# Tuning an antibody against SdhE

The starting design is an antibody Fv modelled against the FAD assembly factor SdhE from Pseudomonadota. Structures and binding effects here are predictions and may be mistaken.

Target: MTNQALIKQIQYKFRRGLRETDILFEKFQANHFNSLTENELEELNQILEKTDQDMLALYIEKQCKNPTELEKKIMNYL

Starting design: VH: QVQLQESGAEVMKPGASVKISCKATGYSITDNYMEWVKQRPGHGLEWIGEIKPYNGRTYYNEKFKGKATFTADTSSNTAYMQLSSLTSEDSAVYYCARIYNARAYWGQGTTLTVSS VL: DIELTQSPATLSVTPGDSVSLSCRASQSVEGLLHWYQQKSHESPRLLIKYAKTLLSGIPSRFSGSGSGTDFTLSINSVETEDFGMYFCQQVDGLPFTFGGGTKLEIK

The two are predicted to dock like this:
């Protein structure tokens, strides 16, 4: 997958219906997205496969055990 | 589990308006977008647009601006699409859909017949 | 709007045949293309997301390929339950659009 194709897929997946995750990724996109490495983009693309309810528990309610550096970045924009 | 139940078939006169409902069970409609799709025989599937129920934001396909209006009632967990100024071109099956990255859920479809 | 052209319009086959269904986009959609199956009197069912990713529960005889403008849905050894309509959908640009569909029917 090209870097541009990966970015487009991520941007499509940022469209969340749940208020908390929608706001979270709106802030994350505005502040951090453009600085992500290719490996971080691949990880983010996989993270965005999670349900909004799973992400609410993991990142907003901070139930993520042993977060990656990317997951730490995501949680910092709460 | 997640289900979308649409309102029943409608027969309408040209010039009238109709409101199709889409009741969600198994999740809160504030947890996801609701999309609307039109299907006519010989014309395939047409994406009408979407609503984000938690804040009421909508996007309409330009082809359906002025024709379709989306609303959501979070207290009844129901999304709505109103179609105005009906013509025979509006005769179709209409689906609500909740598109989710891993899975898609579709209503059963609402058949609208517009006849004089 | 991004147009999707599906071909052929109708494909008549015998169970056991292997087939390929084409979807061509009027401009690159990268890999932001989904494939749906719709059987008679049913709602569409998502088979493949992002051109190549098979959804859980979909038989492995289905596969997707392509990127950019040219996409293919392949069915290896068609079974009787596979007959119906197949649609592609692009999700790269608003408004999202569907192809006109391919009818897979028994010969």
């Amino acid at each position: 997958m090209t870097n541009q194709a990966l970015i487009k897929q991520i941007q499509y997946k940022f469209r969340r219906g749940l208020r908390e995750t929608d706001i979270l990724f709106e802030k994350f996109q505005a502040n951090h997205f453009n600085s992500l490495t290719e490996n971080e983009l691949e990880e983010l693309n996989q993270i965005l496969e999670k349900t909004d309810q799973d992400m609410l528990a993991l990142y907003i309610e901070k139930q993520c055990k042993n977060p990656t550096e990317l997951e730490k970045k995501i949680m910092n924009y709460l | 589990q997640v289900q979308l139940q649409e309102s029943g078939a409608e027969v309408m006169k040209p010039g009238a308006s109709v409101k199709i409902s889409c009741k969600a069970t198994g999740y809160s409609i504030t947890d996801n977008y609701m999309e609307w799709v039109k299907q006519r025989p010989g014309h395939g599937l047409e994406w009408i647009g979407e609503i984000k129920p938690y804040n009421g934001r909508t996007y309409y396909n330009e082809k359906f601006k002025g024709k379709a209006t989306f609303t959501a009632d979070t207290s009844s967990n129901t999304a709505y699409m109103q179609l105005s100024s009906l013509t025979s071109e509006d005769s179709a099956v209409y689906y609500c859909a909740r598109i989710y990255n891993a899975r898609a859920y579709w209503g059963q479809g609402t058949t609208l017949t517009v006849s004089s | 709007d991004i147009e999707l052209t599906q071909s052929p319009a109708t494909l008549s086959v015998t169970p056991g045949d292997s087939v390929s269904l084409s979807c061509r986009a009027s401009q690159s959609v990268e890999g932001l293309l989904h494939w749906y199956q719709q059987k008679s009197h049913e709602s569409p069912r998502l088979l493949i997301k992002y051109a190549k990713t098979l959804l859980s529960g979909i038989p492995s005889r289905f596969s997707g390929s392509g990127s950019g403008t040219d996409f293919t849905l392949s069915i290896n050894s068609v079974e009787t339950e596979d007959f119906g309509m197949y649609f592609c959908q692009q999700v790269d640009g608003l408004p999202f659009t569907f192809g006109g569909g391919t009818k897979l029917e028994i010969k």

Numbering is sequential along each chain, not by an antibody scheme. The heavy chain covers the target's R15–R19 stretch, mostly loop, and reaches target T51 and D52. The light chain lies against the target helix bearing K8, Q9, Y12 and K13. Each step mutates the template, the best design so far.

## Step 1

Problem: What follows from heavy-chain Y54->F with light-chain V91->I and F96->V?

Solution: By the model, binding is far less likely, and no reliable pose emerges. Phenylalanine lacks the hydroxyl with which heavy-chain Y54 can hydrogen-bond to target D22, while valine removes a ring from target Y12 and R15. Either loss may contribute.

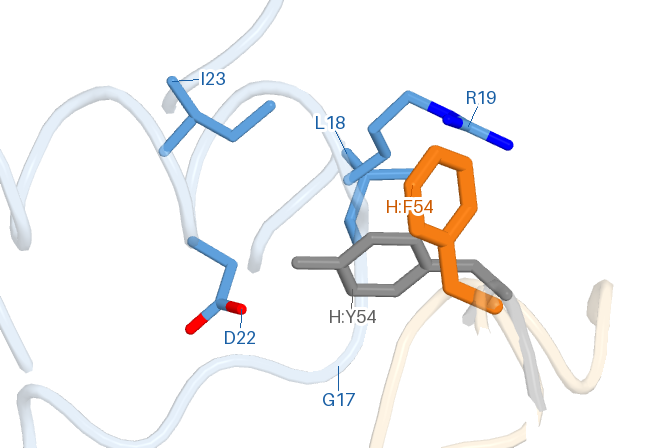
Heavy-chain Y54->F, overlaid on the template's pose near target G17–R19 and D22, with the old side chain gray, the new orange and target residues blue. Here and below, any dashes link polar atoms that lie close in one sampled model; the text follows the consensus of the predictions, so the two can differ.

## Step 2

Problem: How does heavy-chain D31->E, in CDR-H1, fare?

Solution: The variant is more likely to bind, by the model, and becomes the template. Glutamate keeps the backbone hydrogen bond to target L18 and adds one to target Q53, plausibly through its longer reach.

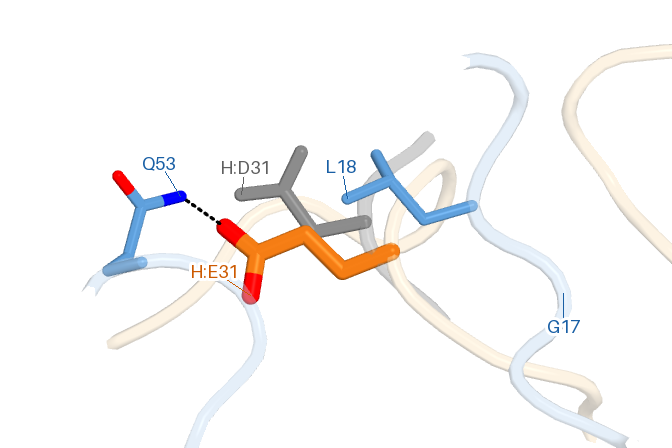
Heavy-chain D31->E beside target G17, L18 and Q53.

## Step 3

Problem: What does heavy-chain Y100->S do in CDR-H3?

Solution: Predicted binding is about as likely as before, so the template stays. Serine gives up tyrosine's contacts with target R16, T51 and D52. These may be dispensable, or offset by a new backbone hydrogen bond between heavy-chain N32 and target G17.

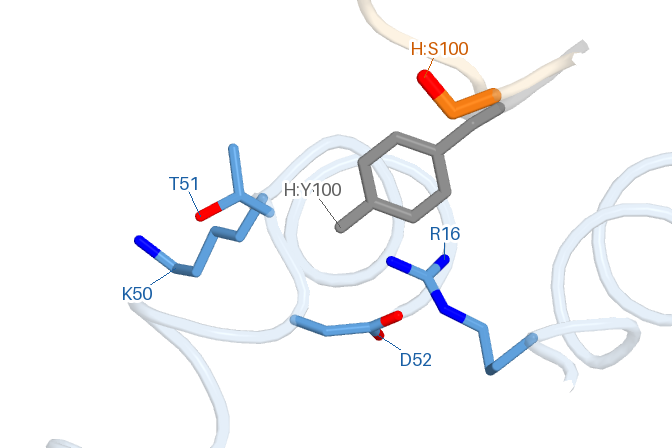
Heavy-chain Y100->S beside target R16, T51 and D52.

## Step 4

Problem: What is the effect of the light-chain framework mutation K49->L?

Solution: The model finds it less likely to bind. Lysine forms a salt bridge with target E49, whereas uncharged leucine makes no lasting contact, suggesting that the charge pair matters.

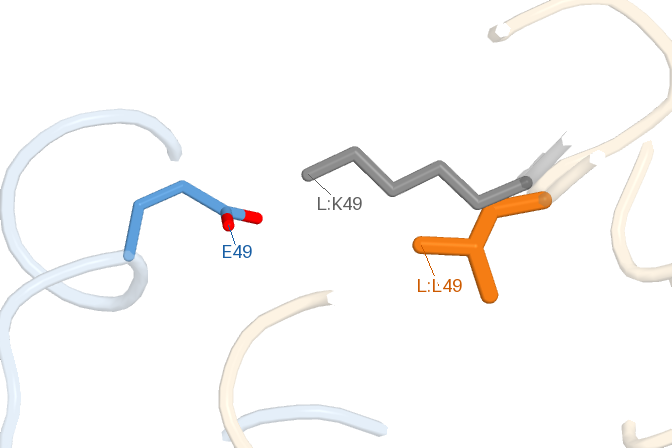
Light-chain K49->L beside target E49.

## Step 5

Problem: What about heavy-chain Y100->L with light-chain E30->S and V91->Y?

Solution: Binding becomes far less likely, and the model cannot place the antibody reliably. Since heavy-chain position 100 tolerates serine, suspicion leans toward the light chain: S30 may fall short of target Q4, A5 and K8, and Y91 may crowd target Y12.

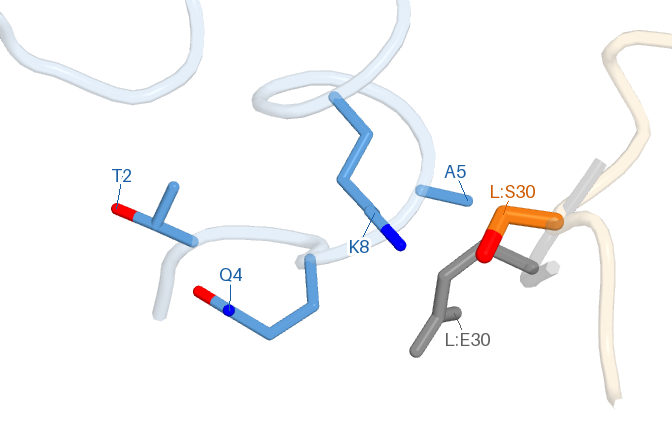
Light-chain E30->S beside target Q4, A5 and K8.

## Step 6

Problem: How do heavy-chain N32->L and E50->W combine with light-chain L32->I?

Solution: This design is far less likely to bind, by the model, and its pose is uncertain. Tryptophan cannot replace the salt bridge from heavy-chain E50 to target R15, a plausible cause, though the other mutations may also hurt.

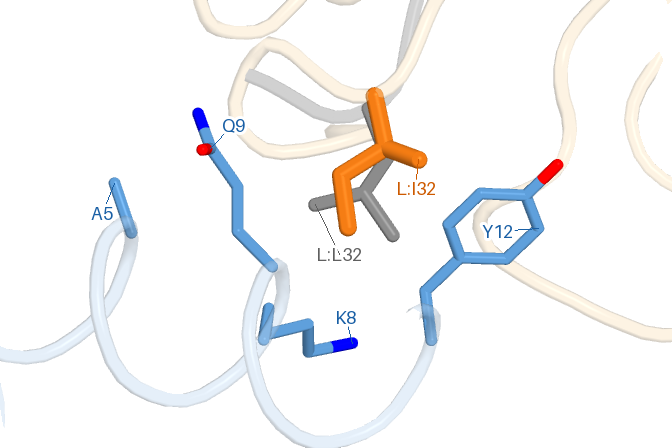
Light-chain L32->I beside target K8, Q9 and Y12.

## Step 7

Problem: What happens with heavy-chain N32->H alone?

Solution: The modelled chance of binding hardly moves, and the template stands. Histidine, also polar, preserves asparagine's hydrogen bond to the backbone of target R16.

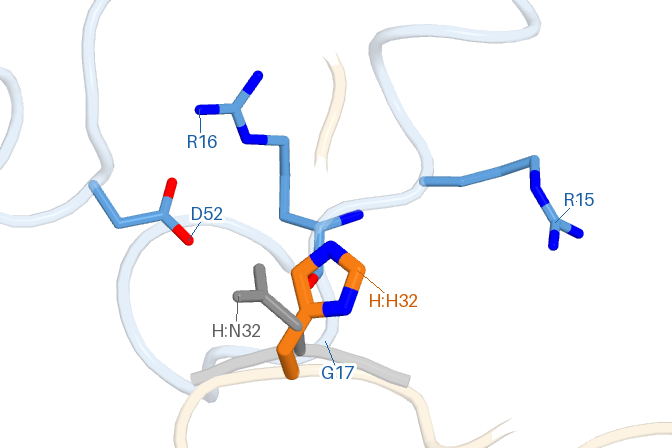
Heavy-chain N32->H beside target R15–G17.

## Step 8

Problem: What comes of heavy-chain Y33->G and Y100->L with light-chain Y50->I?

Solution: The model rates binding far less likely and gives no dependable pose. Heavy-chain Y33 covers target R15–G17, and light-chain Y50 covers target Q9, Y12 and K13. Removing these rings probably strips packing from both patches.

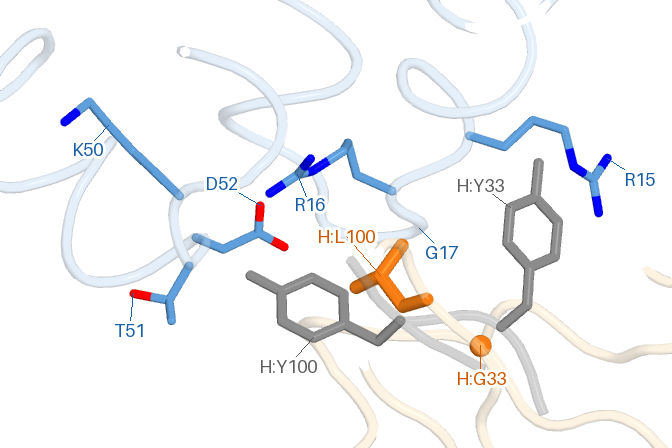
Heavy-chain Y100->L and Y33->G, overlaid on the template's pose near target R15–G17 and K50–D52.

## Step 9

Problem: How does light-chain G31->L, in CDR-L1, compare?

Solution: It is about equally likely to bind, by the model, and is not kept. Leucine reaches target M1 and A5, but neighboring light-chain L32 loses target Y12, perhaps cancelling any gain.

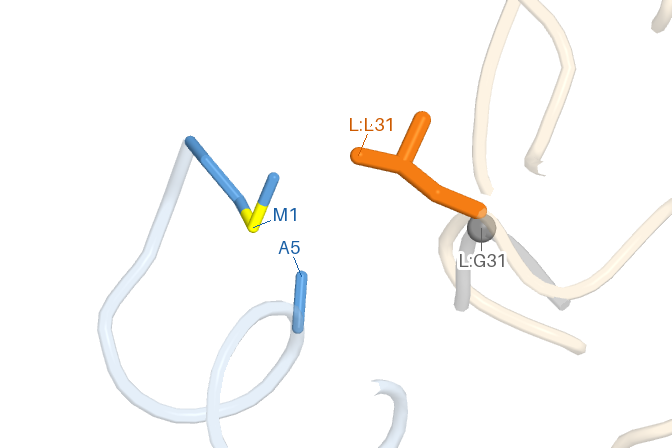
Light-chain G31->L beside target M1 and A5.

## Step 10

Problem: What results from heavy-chain Y33->T with light-chain L32->S and H34->Y?

Solution: Binding is predicted to be far less likely, with no trustworthy placement. The first two mutations shrink side chains resting on target R15–G17 and on target K8, Q9 and Y12. Lost packing is a reasonable guess, though added bulk at light-chain position 34 could contribute.

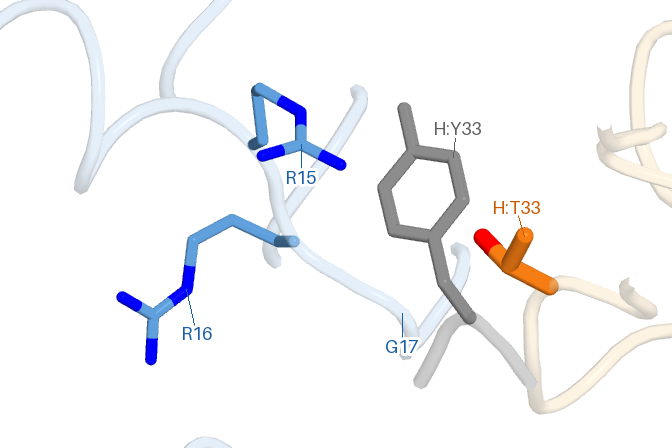
Heavy-chain Y33->T beside target R15–G17.

## Step 11

Problem: What about heavy-chain E50->I with light-chain L32->Q and Y50->M?

Solution: By the model, this variant is far less likely to bind, and its position is unresolved. Target R15 loses its acidic partner while two side chains against target Y12 change character, so blame cannot be divided.

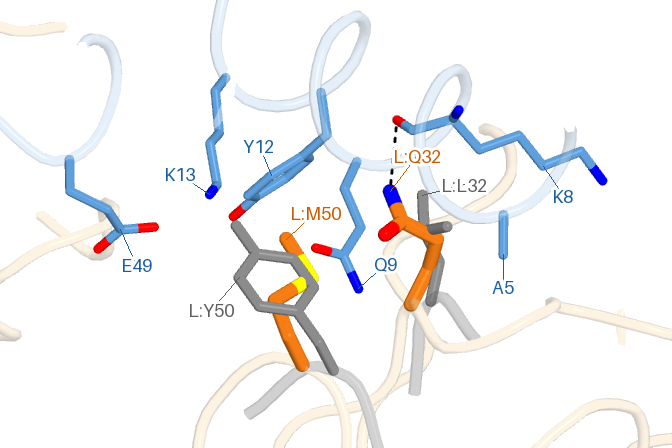
Light-chain L32->Q and Y50->M beside target K8, Q9, Y12 and K13.

## Step 12

Problem: How do heavy-chain Y33->M, E50->S and Y100->W fare together?

Solution: They leave the design less likely to bind, by the model. Methionine touches only target R15, and tryptophan shifts to target K13 and R16. Serine merely hydrogen-bonds to target R15, but heavy-chain E35 takes over the salt bridge, possibly limiting the damage.

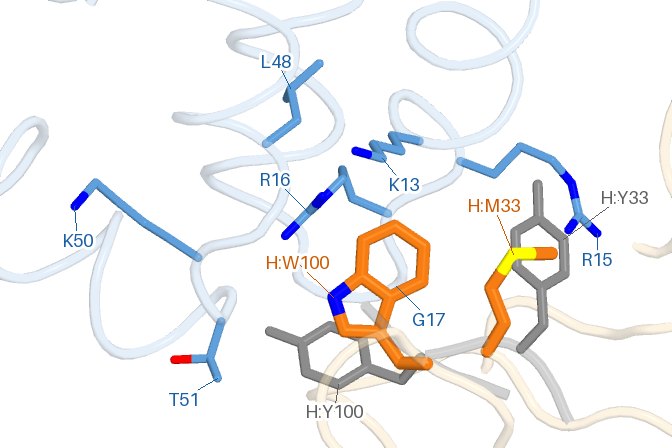
Heavy-chain Y100->W and Y33->M beside target K13 and R15–G17.

## Step 13

Problem: What do heavy-chain N32->H, K52->R and A102->L do together?

Solution: The model makes binding more likely, and all three enter the template. Histidine now forms a backbone hydrogen bond with target G17. Arginine keeps the salt bridge to target D22, despite nearing positively charged target R15, and leucine grazes target E49 and T51. N32->H alone was neutral, so the gain probably involves the other mutations.

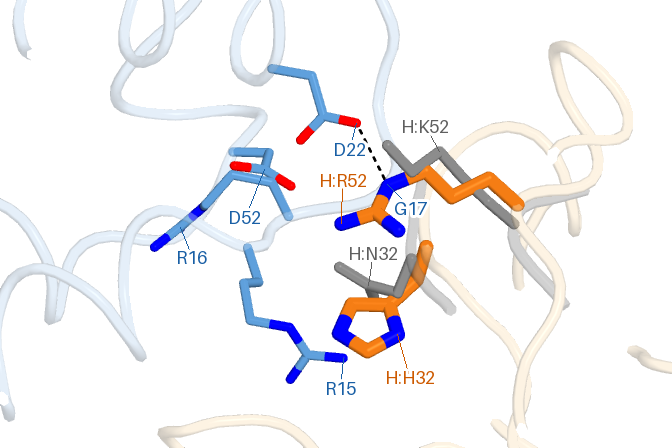
Heavy-chain K52->R and N32->H beside target R15–G17 and D22.

## Step 14

Problem: What follows from heavy-chain T30->S, N55->D and N101->H?

Solution: This combination is more likely to bind, by the model, and becomes the template. Position 101 trades target K13 and E49 for packing and hydrogen bonding with target R16, while heavy-chain Y100 gains target Y12 and R15. That CDR-H3 rearrangement may explain the gain, since serine only brushes the target and aspartate makes no steady contact, but no mutation is isolated.

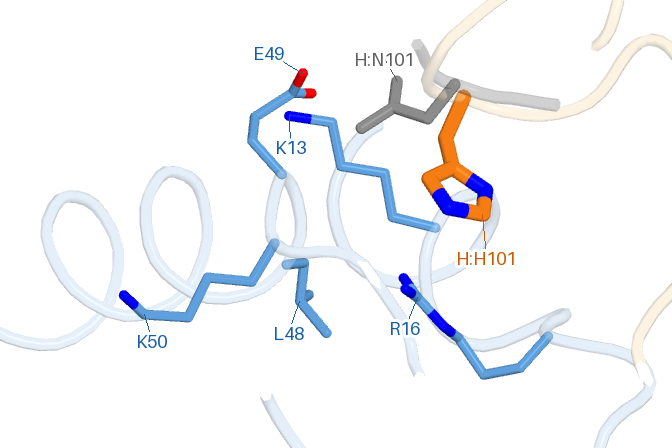
Heavy-chain N101->H beside target K13, R16 and E49.

## Step 15

Problem: What is the effect of light-chain V29->I, in CDR-L1?

Solution: Binding is about as likely, by the model, so the template stays. Neither side chain holds a contact with the target, and small shifts elsewhere appear to cost little.

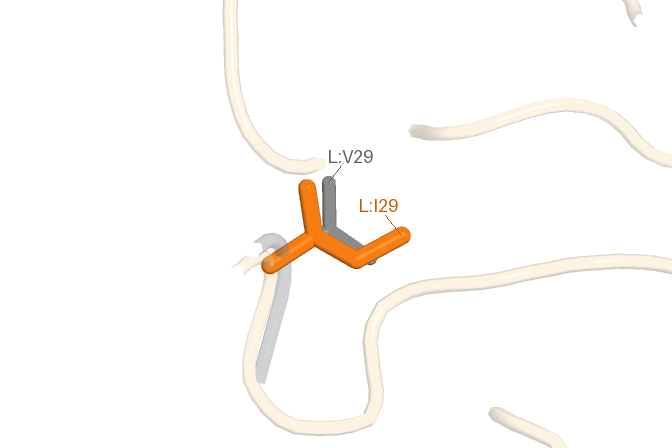
Light-chain V29->I, with no target residue close enough to draw.

## Step 16

Problem: What does heavy-chain Y54->L do in CDR-H2?

Solution: This single mutation makes predicted binding far less likely. Tyrosine lies across target G17, L18, R19 and D22, hydrogen-bonding to the last two, whereas leucine retains only packing against target R19. The site appears to want a broad ring with a polar tip.

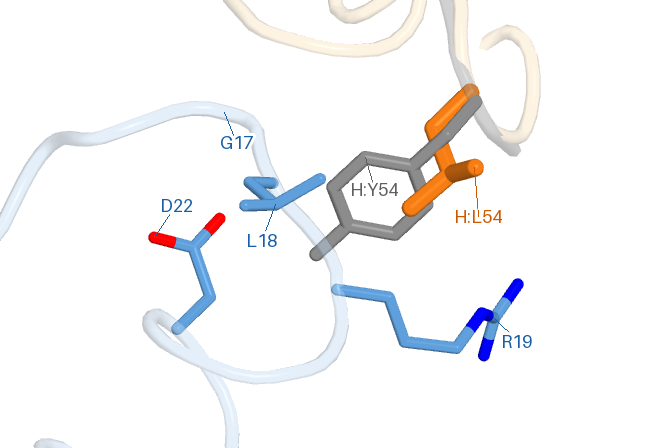
Heavy-chain Y54->L beside target G17–R19 and D22.

## Step 17

Problem: How does heavy-chain Y33->F combine with light-chain Y50->L and V91->P?

Solution: The result is less likely to bind, by the model. Phenylalanine still covers target R15–G17 and proline still meets target Y12, but leucine loses target K13. CDR-H3 contacts also shift, leaving the cause unsettled.

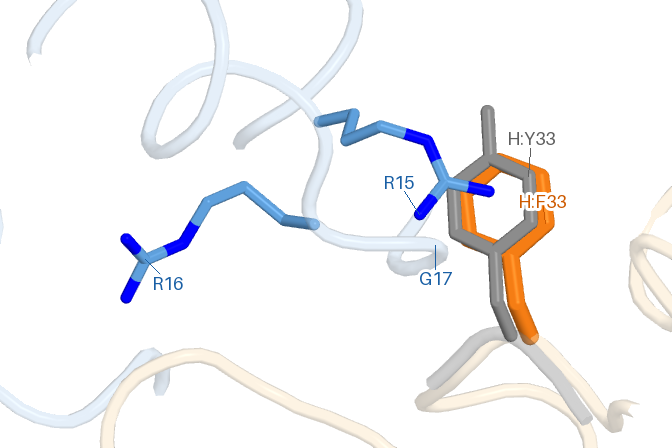
Heavy-chain Y33->F beside target R15–G17.

## Step 18

Problem: What about heavy-chain Y54->L with light-chain L32->I and F96->L?

Solution: Binding is far less likely, by the model, and no convincing pose appears. Y54->L alone already causes a large drop, and altering the light-chain side chains around target Y12 does not rescue it.

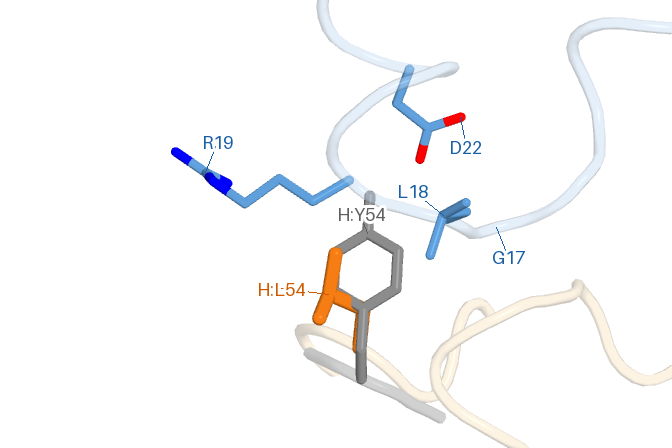
Heavy-chain Y54->L beside target G17–R19 and D22.

## What the predictions favor

The best design comes from step 14: VH: QVQLQESGAEVMKPGASVKISCKATGYSISEHYMEWVKQRPGHGLEWIGEIRPYDGRTYYNEKFKGKATFTADTSSNTAYMQLSSLTSEDSAVYYCARIYHLRAYWGQGTTLTVSS VL: DIELTQSPATLSVTPGDSVSLSCRASQSVEGLLHWYQQKSHESPRLLIKYAKTLLSGIPSRFSGSGSGTDFTLSINSVETEDFGMYFCQQVDGLPFTFGGGTKLEIK

It carries heavy-chain T30->S, D31->E, N32->H, K52->R, N55->D, N101->H and A102->L. By the model, it is far more likely to bind than the start, and its interface is confidently predicted.

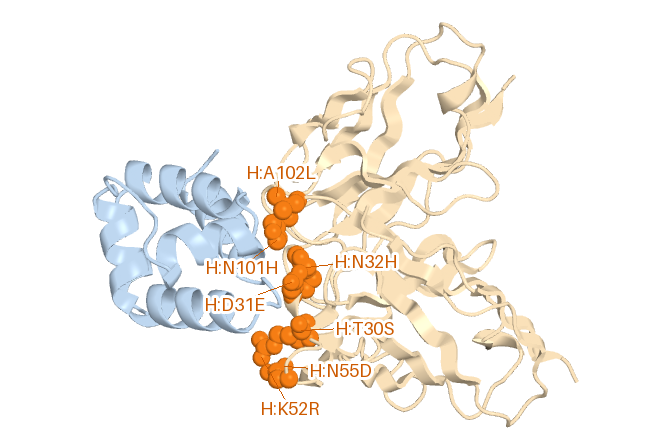
The final complex, with the target pale blue, the binder pale orange and side chains that differ from the start as orange spheres.

Single mutations give the clearest advice: the predictions favor heavy-chain Y54 across target G17–R19 and D22, positively charged light-chain K49 opposite target E49, and glutamate over aspartate at heavy-chain position 31.

Combined mutations suggest, less firmly, keeping acidic heavy-chain E50 at target R15, basic heavy-chain R52 at target D22, an aromatic ring at heavy-chain position 33 and heavy-chain H101 against target R16. Target Y12 appears to suit the hydrophobic and aromatic surround of light-chain L32, Y50, V91 and F96.

The predictions argue against replacing these rings with smaller side chains or trading salt bridges for hydrophobic residues. Extra bulk at light-chain positions 29 and 31 brings no predicted benefit.